# Side-chain swaps in a minibinder against MraZ

The target was the transcriptional regulator MraZ from Sphingobacterium.

Target sequence: MTQLIGEFECKLDAKGRMVLPAALKRQMPHVERDGLVVNRGFEKHLVFYPREEWDLMTAKLAKLNQFDPKVRAFVRAFTRGASELTLDAAGRVLLPKSLLEFAGITTELVLACQFNKIEVWSKQGYDDLMGDGGIEDISALAAEVMGDIDFGM

Starting binder sequence: EDEDEEEDEEMFAFFALFQITFFLEREGYSEEVREKVEKRFNRVENREEARRFYLVAMFLIRRRRRRRRRR

The two are predicted to dock like this:
């Protein structure tokens, strides 16, 4: 299992294409063959998944109890807006205009890696997110939220 | 209008729990730990609490993975 690492500032060209950063491509050895899947985040951002990670997640979704209406609604919401992205010969992907509008992305964006996925934020949206300083509270918050549940060492 | 916001909150909460349990399984946590986390998540009452829970869970999973890579 590959954990994606890094934050990358990127720019869209006039057609809505972005070059996938080389350092990020090196972490996804099959991305030129298999591409990415993009969907809407549950906040005002997009998410890129390497195709193999998307397939793992959807396989897990398929094992949930499909007779549960909440499960069906979630699976529909999670998969309906997803689009496949293919790298062109220059290593670029084209982001659909509707997704860019959803995330408020015009030109500058940030790719923020999170485990098996990449969050895609407008530069302004990312700067606003990082301005709150939530990281300094995370250890204290962990004790409050999780109590004595042992996540291990 | 309020119902639409409540539905979006439920979808975020479902997403958060799904992601947490997905990674707990991938990282080899026991069924007991996964059940305790799920039970604790059921105490969440709104989107902000769900978001904080999600961030904490991912932080703890990442911290343990980082420490297990070191010898």
């Amino acid at each position: 299992m590959t954990q994606l690492i890094g934050e990358f500032e990127c720019k869209l060209d006039a057609k809505g294409r972005m070059v996938l950063p080389a350092a990020l491509k090196r972490q996804m050895p099959h991305v030129e063959r298999d591409g990415l899947v993009v969907n809407r985040g549950f906040e005002k951002h997009l998410v890129f998944y390497p195709r193999e990670e998307w397939d793992l997640m959807t396989a897990k979704l398929a094992k949930l109890n499909q007779f549960d209406p909440k499960v069906r609604a979630f699976v529909r919401a999670f998969t309906r807006g997803a689009s496949e992205l293919t790298l062109d010969a220059a290593g670029r992907v084209l982001l659909p205009k509707s997704l860019l509008e959803f995330a408020g992305i015009t030109t500058e964006l940030v790719l923020a890696c999170q485990f098996n996925k990449i969050e895609v934020w407008s530069k302004q949206g990312y700067d606003d997110l990082m301005g709150d300083g939530g990281i300094e509270d995370i250890s204290a918050l962990a004790a409050e939220v999780m109590g004595d549940i042992d996540f291990g060492m | 209008e309020d119902e639409d916001e409540e539905e979006d909150e439920e979808m975020f909460a479902f997403f958060a729990l799904f992601q947490i349990t997905f990674f707990l399984e991938r990282e080899g946590y026991s069924e007991e730990v996964r059940e305790k986390v799920e039970k604790r998540f059921n105490r969440v009452e709104n989107r902000e609490e769900a978001r904080r829970f999600y961030l904490v869970a991912m932080f703890l999973i990442r911290r343990r993975r980082r420490r297990r890579r070191r010898r």

All structures were predicted, and all outcomes were computed from the modelled interface rather than measured.

## Design 1: Phe14Leu/Phe23Ser

Phe14Leu/Phe23Ser ranked worse than the starting binder, which remained the template, the best design so far. In the binder's first helix, Phe14 had rested against target Leu64, Lys70, Val71 and Phe74, and Phe23 against target Phe115 and Asn116. The new complex could not be modelled reliably. Both swaps reduced nonpolar surface, a plausible cost, but their effects could not be separated.

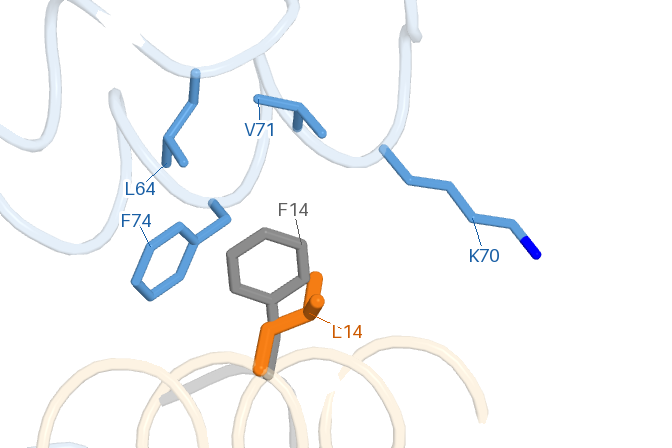
Phe14Leu is shown with target Leu64, Lys70, Val71 and Phe74, with the old side chain in gray, the new one in orange and target residues in blue. Throughout, dashed lines are the polar contacts of just the one model drawn; only those that persist from model to model count as bonds in the text.

## Design 2: Leu24Ala/Arg68Asp

Predicted affinity fell with Leu24Ala/Arg68Asp. Leu24, in the binder's first helix, had touched target Phe151, whereas Arg68, in the third, had only grazed target Met153. Neither replacement held a steady contact, and binder Phe23 lost target Asn116. Alanine was probably too short to reach the target's Phe151 ring.

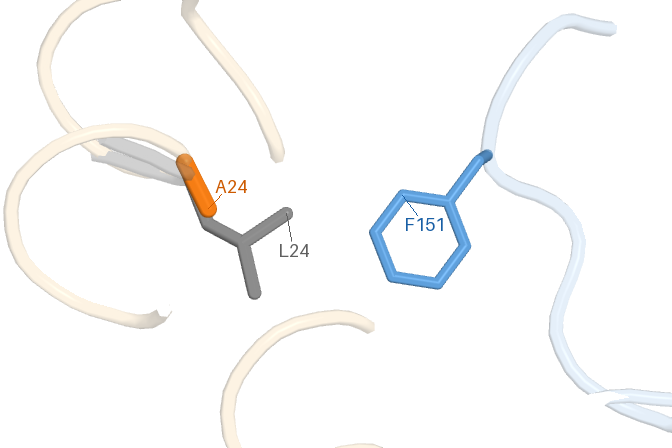
Leu24Ala is shown beside target Phe151.

## Design 3: Glu27Tyr/Lys36Ile/Arg40Trp

The Glu27Tyr/Lys36Ile/Arg40Trp design ranked worse. In the binder's second helix, Lys36 and Arg40 had lain against target Ile149, and Arg40 had hydrogen-bonded to the backbone of target Val145 and Met146. Binder Glu27 had scarcely reached target Met1. No dependable pose emerged, but tryptophan may have been unable to reproduce the backbone bonds of the flexible arginine.

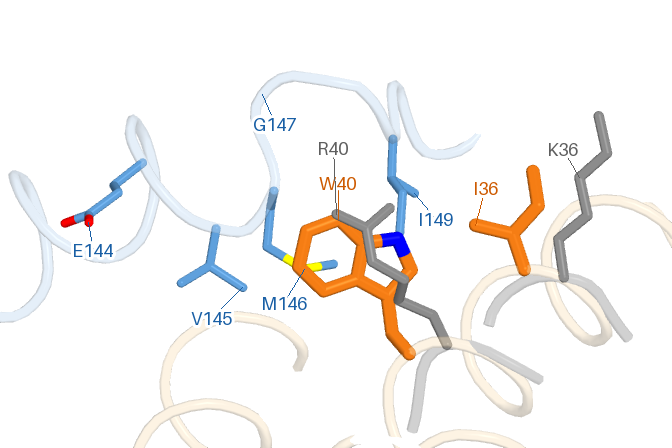
Arg40Trp and Lys36Ile are shown with target Val145, Met146 and Ile149.

## Design 4: Phe15Ile/Arg62Lys

Phe15Ile/Arg62Lys lowered predicted affinity. Binder Phe15 had sat among target Phe42, Phe74 and Phe78, and the shorter, branched isoleucine no longer reached Phe78. In the binder's third helix, Lys62 lacked the contact arginine had made with target Phe115. Either loss of packing could account for the result.

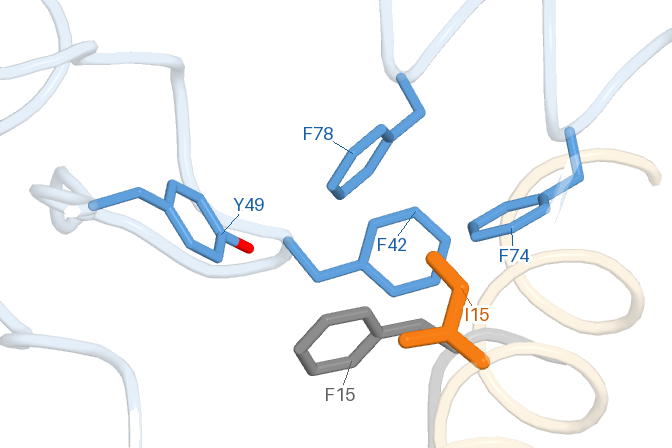
Phe15Ile is shown among target Phe42, Tyr49, Phe74 and Phe78.

## Design 5: Phe15Met/Phe22Trp/Leu55Pro

Phe15Met/Phe22Trp/Leu55Pro ranked far worse, and the binder could not be placed with confidence. Binder Phe15 had occupied the target's aromatic cluster, Phe22 had covered target Leu56, Met57 and Lys60, and Leu55 had brushed target Ile138. Proline lacks the backbone hydrogen-bond donor that a helix uses and may have disrupted the third helix, although either phenylalanine swap could also have contributed.

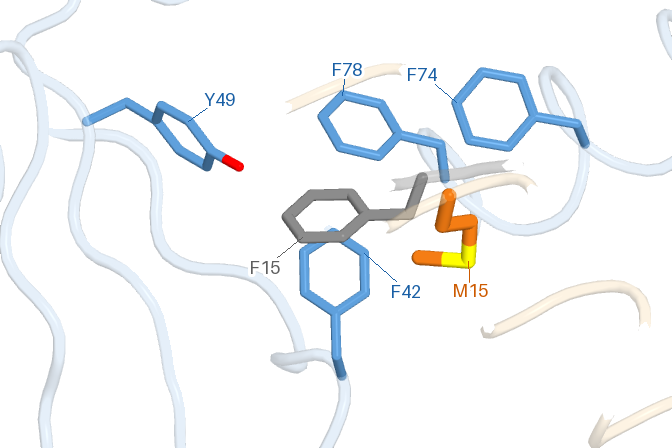
Phe15Met is shown with target Phe42, Tyr49, Phe74 and Phe78.

## Design 6: Gln19Phe/Arg26Val

With Gln19Phe/Arg26Val, predicted affinity fell. In the binder's first helix, Gln19 had lightly touched target Tyr49 and Met57, while Arg26 had met target Met1 and formed a salt bridge with Glu53. The new pose was uncertain. Valine cannot form that bridge, and a ring at binder position 19 may have crowded the interface.

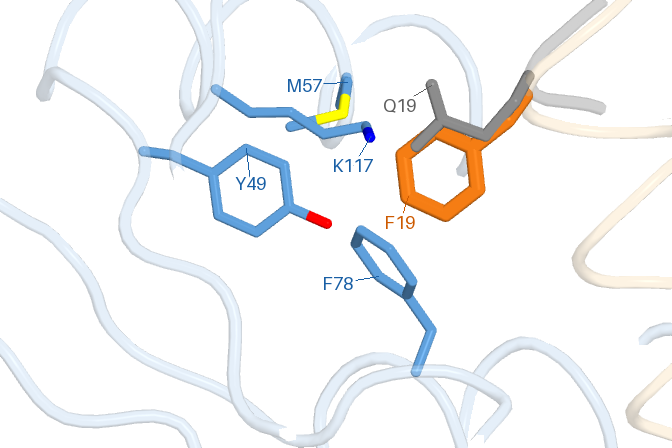
Gln19Phe is shown with target Tyr49, Met57, Phe78 and Lys117.

## Design 7: Ala57Ile/Met58Glu

Ala57Ile/Met58Glu, both in the binder's third helix, ranked worse. Ile57 packed more fully against target Met146 and Phe151, Glu58 kept target Phe115, and both Glu58 and binder Tyr54 gained target Gln114. However, binder Ile61, Arg62 and Arg64 lost target Phe151, Phe115 and Gly152, respectively. The added bulk, or a charge placed against an aromatic ring, may have displaced the following turns of the helix.

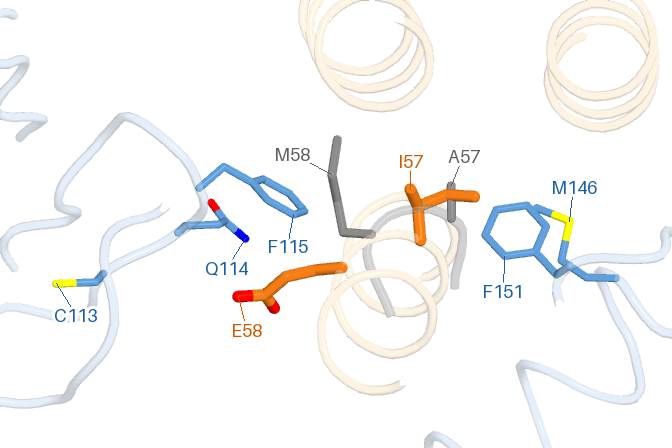
Met58Glu and Ala57Ile are shown with target Gln114, Phe115, Met146 and Phe151.

## Design 8: Arg26Lys/Leu55Phe

Predicted affinity dropped after Arg26Lys/Leu55Phe. Binder Lys26 preserved the salt bridge to target Glu53 but not the packing against Met1, and binder Phe22 lost target Leu56. Binder Phe55 engaged target Ile138 more fully than leucine had. That gain apparently failed to offset the losses along the binder's first helix.

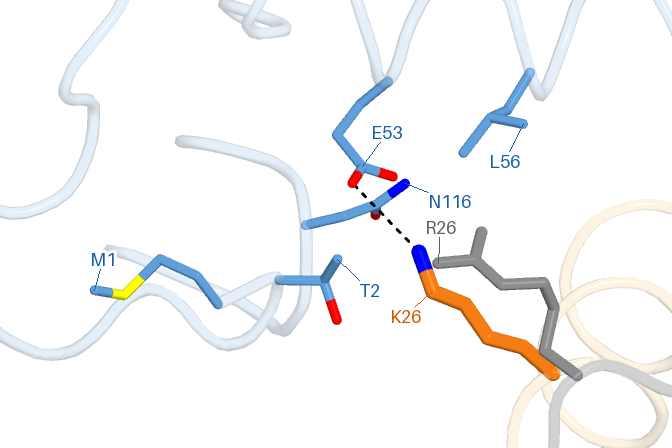
Arg26Lys is shown with target Met1, Glu53 and Leu56.

## Design 9: Phe59Tyr/Arg62Asp

Phe59Tyr/Arg62Asp ranked better and became the template. In the binder's third helix, Tyr59 retained the ring's contact with target Ile138, added Ala142 and hydrogen-bonded to Ser139. Binder Asp62 still lay against target Phe115 despite the reversed charge. Tyrosine plausibly suited a target helix with a serine among nonpolar residues, but neither swap was tested alone.

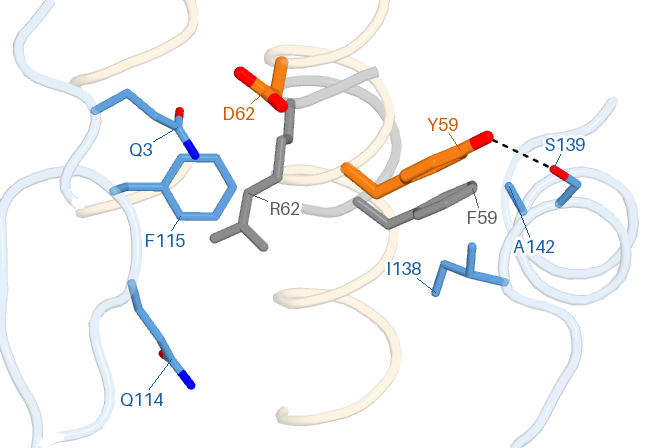
Phe59Tyr and Arg62Asp are shown with target Phe115, Ile138, Ser139 and Ala142.

## Design 10: Arg26Asp/Tyr29Arg/Tyr54Phe

Arg26Asp/Tyr29Arg/Tyr54Phe ranked far worse than the new template and gave no reliable pose. Binder Arg26 had paired with target Glu53, which aspartate would be expected to repel. Tyr29, in a binder loop, had packed against target Phe151 and bonded to its backbone. Binder Tyr54 had hydrogen-bonded to target Lys117, presumably through the hydroxyl that phenylalanine lacks. Any of these changes could have been costly.

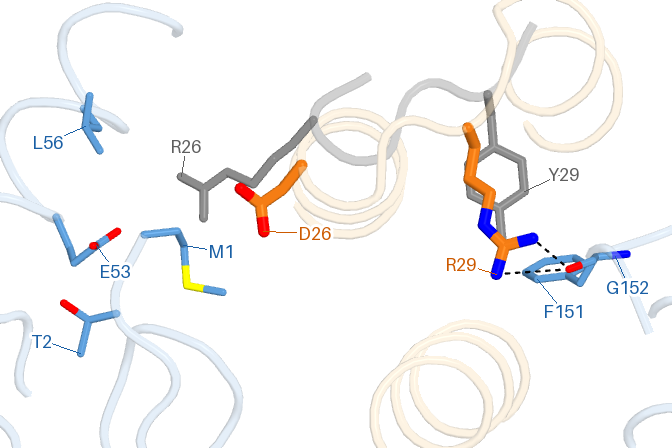
Tyr29Arg and Arg26Asp are shown with target Met1, Glu53 and Phe151.

## Design 11: Arg40Ile/Phe53Met

Predicted affinity fell sharply with Arg40Ile/Phe53Met. Binder Arg40 had bonded to the backbone of target Val145, paired with Asp148 and leaned on Ile149, whereas isoleucine touched only Met146. Binder Met53 kept target Val145 but lost Met146. Contacts shifted elsewhere too: binder Glu10 gained a salt bridge to target Lys70, while binder Tyr59 lost its bond to target Ser139. Losing the polar anchor where this target helix runs into a loop probably contributed.

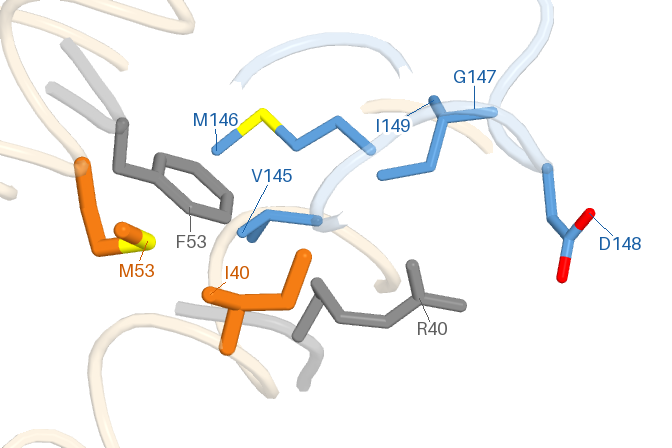
Arg40Ile and Phe53Met are shown with target Val145, Met146, Asp148 and Ile149.

## Design 12: Phe23Leu/Met58Leu

Phe23Leu/Met58Leu raised predicted affinity, and both swaps entered the template. Binder Leu23 kept target Phe115 while giving up Met1 and Asn116, and binder Leu58 added target Gln114 to its contact with Phe115. Binder Gln19 gained a hydrogen bond to target Asn116, and binder Phe12 and Phe18 picked up target Glu43 and Phe74, respectively. The compact leucines may have kept the patch around target Phe115 nonpolar while letting the binder's first helix settle.

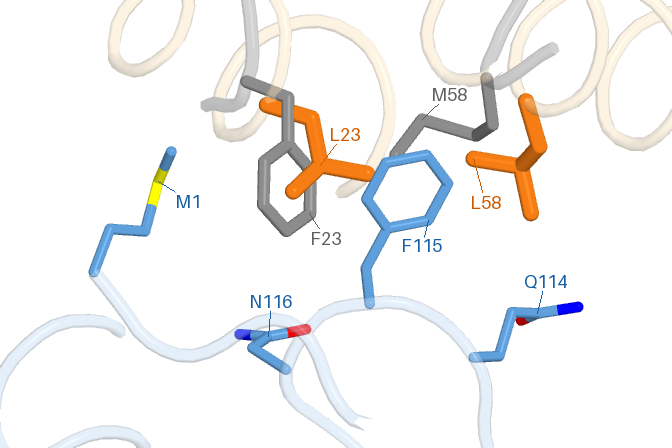
Phe23Leu and Met58Leu are shown with target Met1, Gln114, Phe115 and Asn116.

## Design 13: Phe14Met/Arg64Phe

Phe14Met/Arg64Phe left the ranking essentially unchanged, and the template was kept. Binder Met14 held target Lys70, Val71 and Phe74 but lost Leu64. Binder Phe64 settled against target Phe151 and Gly152, where arginine had made only glancing contacts, and binder Glu10 formed a salt bridge with target Lys70. The gains and loss may have cancelled, or each may have mattered little.

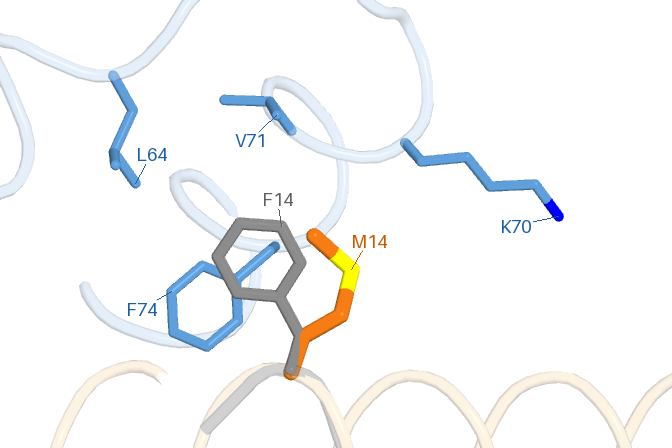
Phe14Met is shown with target Leu64, Lys70, Val71 and Phe74.

## Design 14: Tyr54Asp/Arg67Ser

The Tyr54Asp/Arg67Ser design ranked far worse. Binder Tyr54 had hydrogen-bonded to target Gln114 and Lys117, but aspartate made no lasting contact. Binder Ser67 kept target Met153 and added a bond to its backbone. Among other shifts, binder Gln19 and Asp62 lost target Asn116 and Phe115, respectively. Position 54 was the likelier cause, since aspartate seemed too short to reach the target strands despite a charge complementary to lysine.

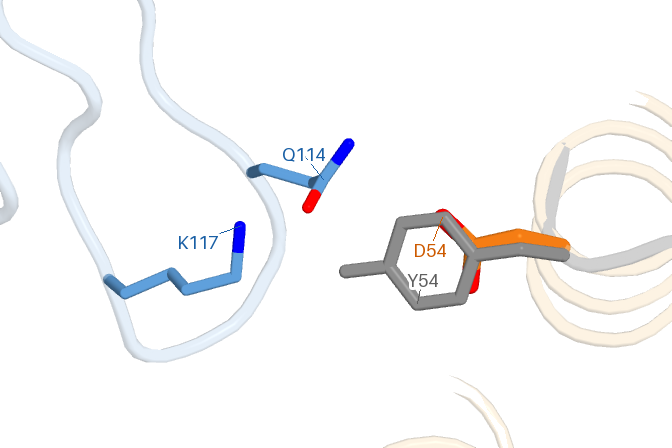
Tyr54Asp is shown with target Gln114 and Lys117.

## Design 15: Glu1Asp/Phe12Ser

Glu1Asp/Phe12Ser brought a large fall in predicted affinity. Binder position 1 had no steady contact before or after. Binder Phe12 had covered target Phe42 and Glu43; serine still touched Phe42 and bonded to its backbone, but lost Glu43. Although binder Ala16 and Gln19 gained contacts, binder Met11 lost target Phe42 and Ala73, and binder Phe14 lost target Leu64. Removing the ring probably shifted this end of the binder's first helix.

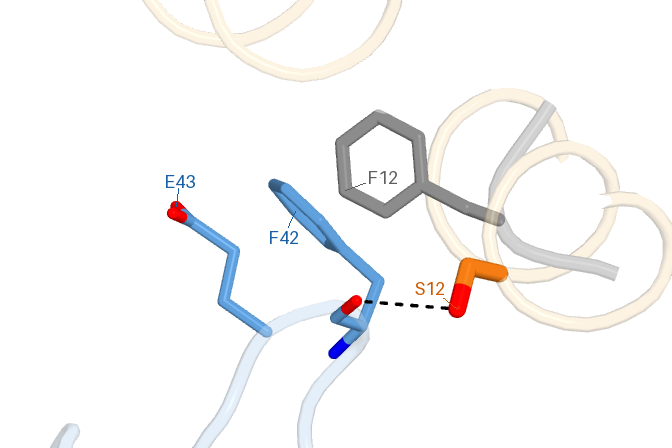
Phe12Ser is shown with target Phe42 and Glu43.

## Design 16: Glu9Ala/Phe14Met/Glu27Tyr

Predicted affinity rose with Glu9Ala/Phe14Met/Glu27Tyr, which became the template. Binder Tyr27 reached target Phe115, whereas glutamate had only skimmed Met1. Binder Met14 again gave up target Leu64, and position 9 made no steady contact in either form. Binder Arg40 traded a backbone bond to target Glu144 for a salt bridge with Asp148, and binder Arg65 lost its packing against target Gln3. The new aromatic contact may have helped, as may alanine's preference for helices. Neither was isolated, and Glu27Tyr had ranked worse with other partners in design 3.

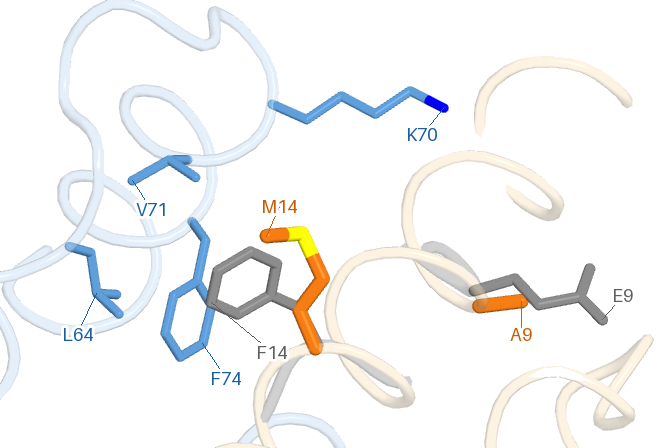
Phe14Met and Glu9Ala are shown with target Leu64, Lys70, Val71 and Phe74.

## Glu9Ala/Phe14Met/Phe23Leu/Glu27Tyr/Met58Leu/Phe59Tyr/Arg62Asp

Design 16, which also carried the swaps of designs 9 and 12, was the best overall. It ranked far better than the starting binder, and its interface was predicted with confidence.

Final binder sequence: EDEDEEEDAEMFAMFALFQITFLLERYGYSEEVREKVEKRFNRVENREEARRFYLVALYLIDRRRRRRRRR

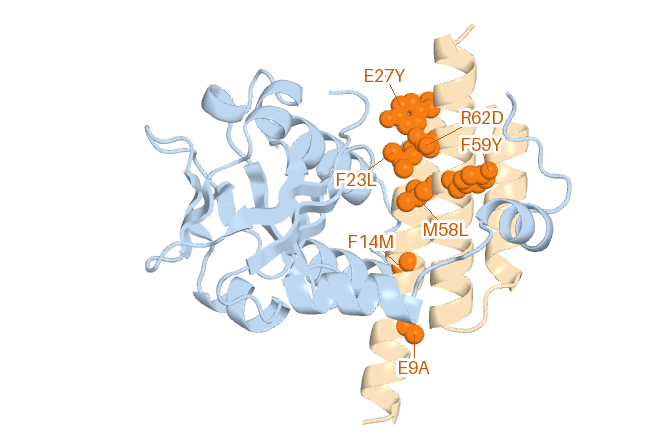
The final complex is shown with the target in pale blue, the binder in pale orange and side chains that differ from the start as orange spheres.

The predictions favored large nonpolar side chains along the binder's first helix. Met11, Phe12 and Phe15 covered the region of target Phe42 and Phe74, while binder Phe18 and Phe22 lay against target Met57 and Lys60. Position 14 accepted phenylalanine or methionine. Around target Phe115, the preferred binder combination was Leu23, Tyr27, Leu58 and Asp62. Binder Phe53, Val56, Tyr59 and Leu60 lined the target helix from Ile138 to Met146, although Tyr59 ended up packing against target Ser139 without the hydrogen bond. Binder Leu24, Tyr29 and Val37 helped enclose target Phe151.

The models also favored long polar side chains at particular binder positions: Arg26 for target Glu53, Arg40 for the target's Val145 backbone and Asp148, and Tyr54 for target Gln114 and Lys117. They disfavored designs that replaced these anchors, shrank binder Phe12, Phe15 or Leu24, put serine at 23 or glutamate at 58, or introduced proline into the third helix. Because swaps always came in groups, these preferences remain inferences, and added contacts alone did not ensure higher predicted affinity.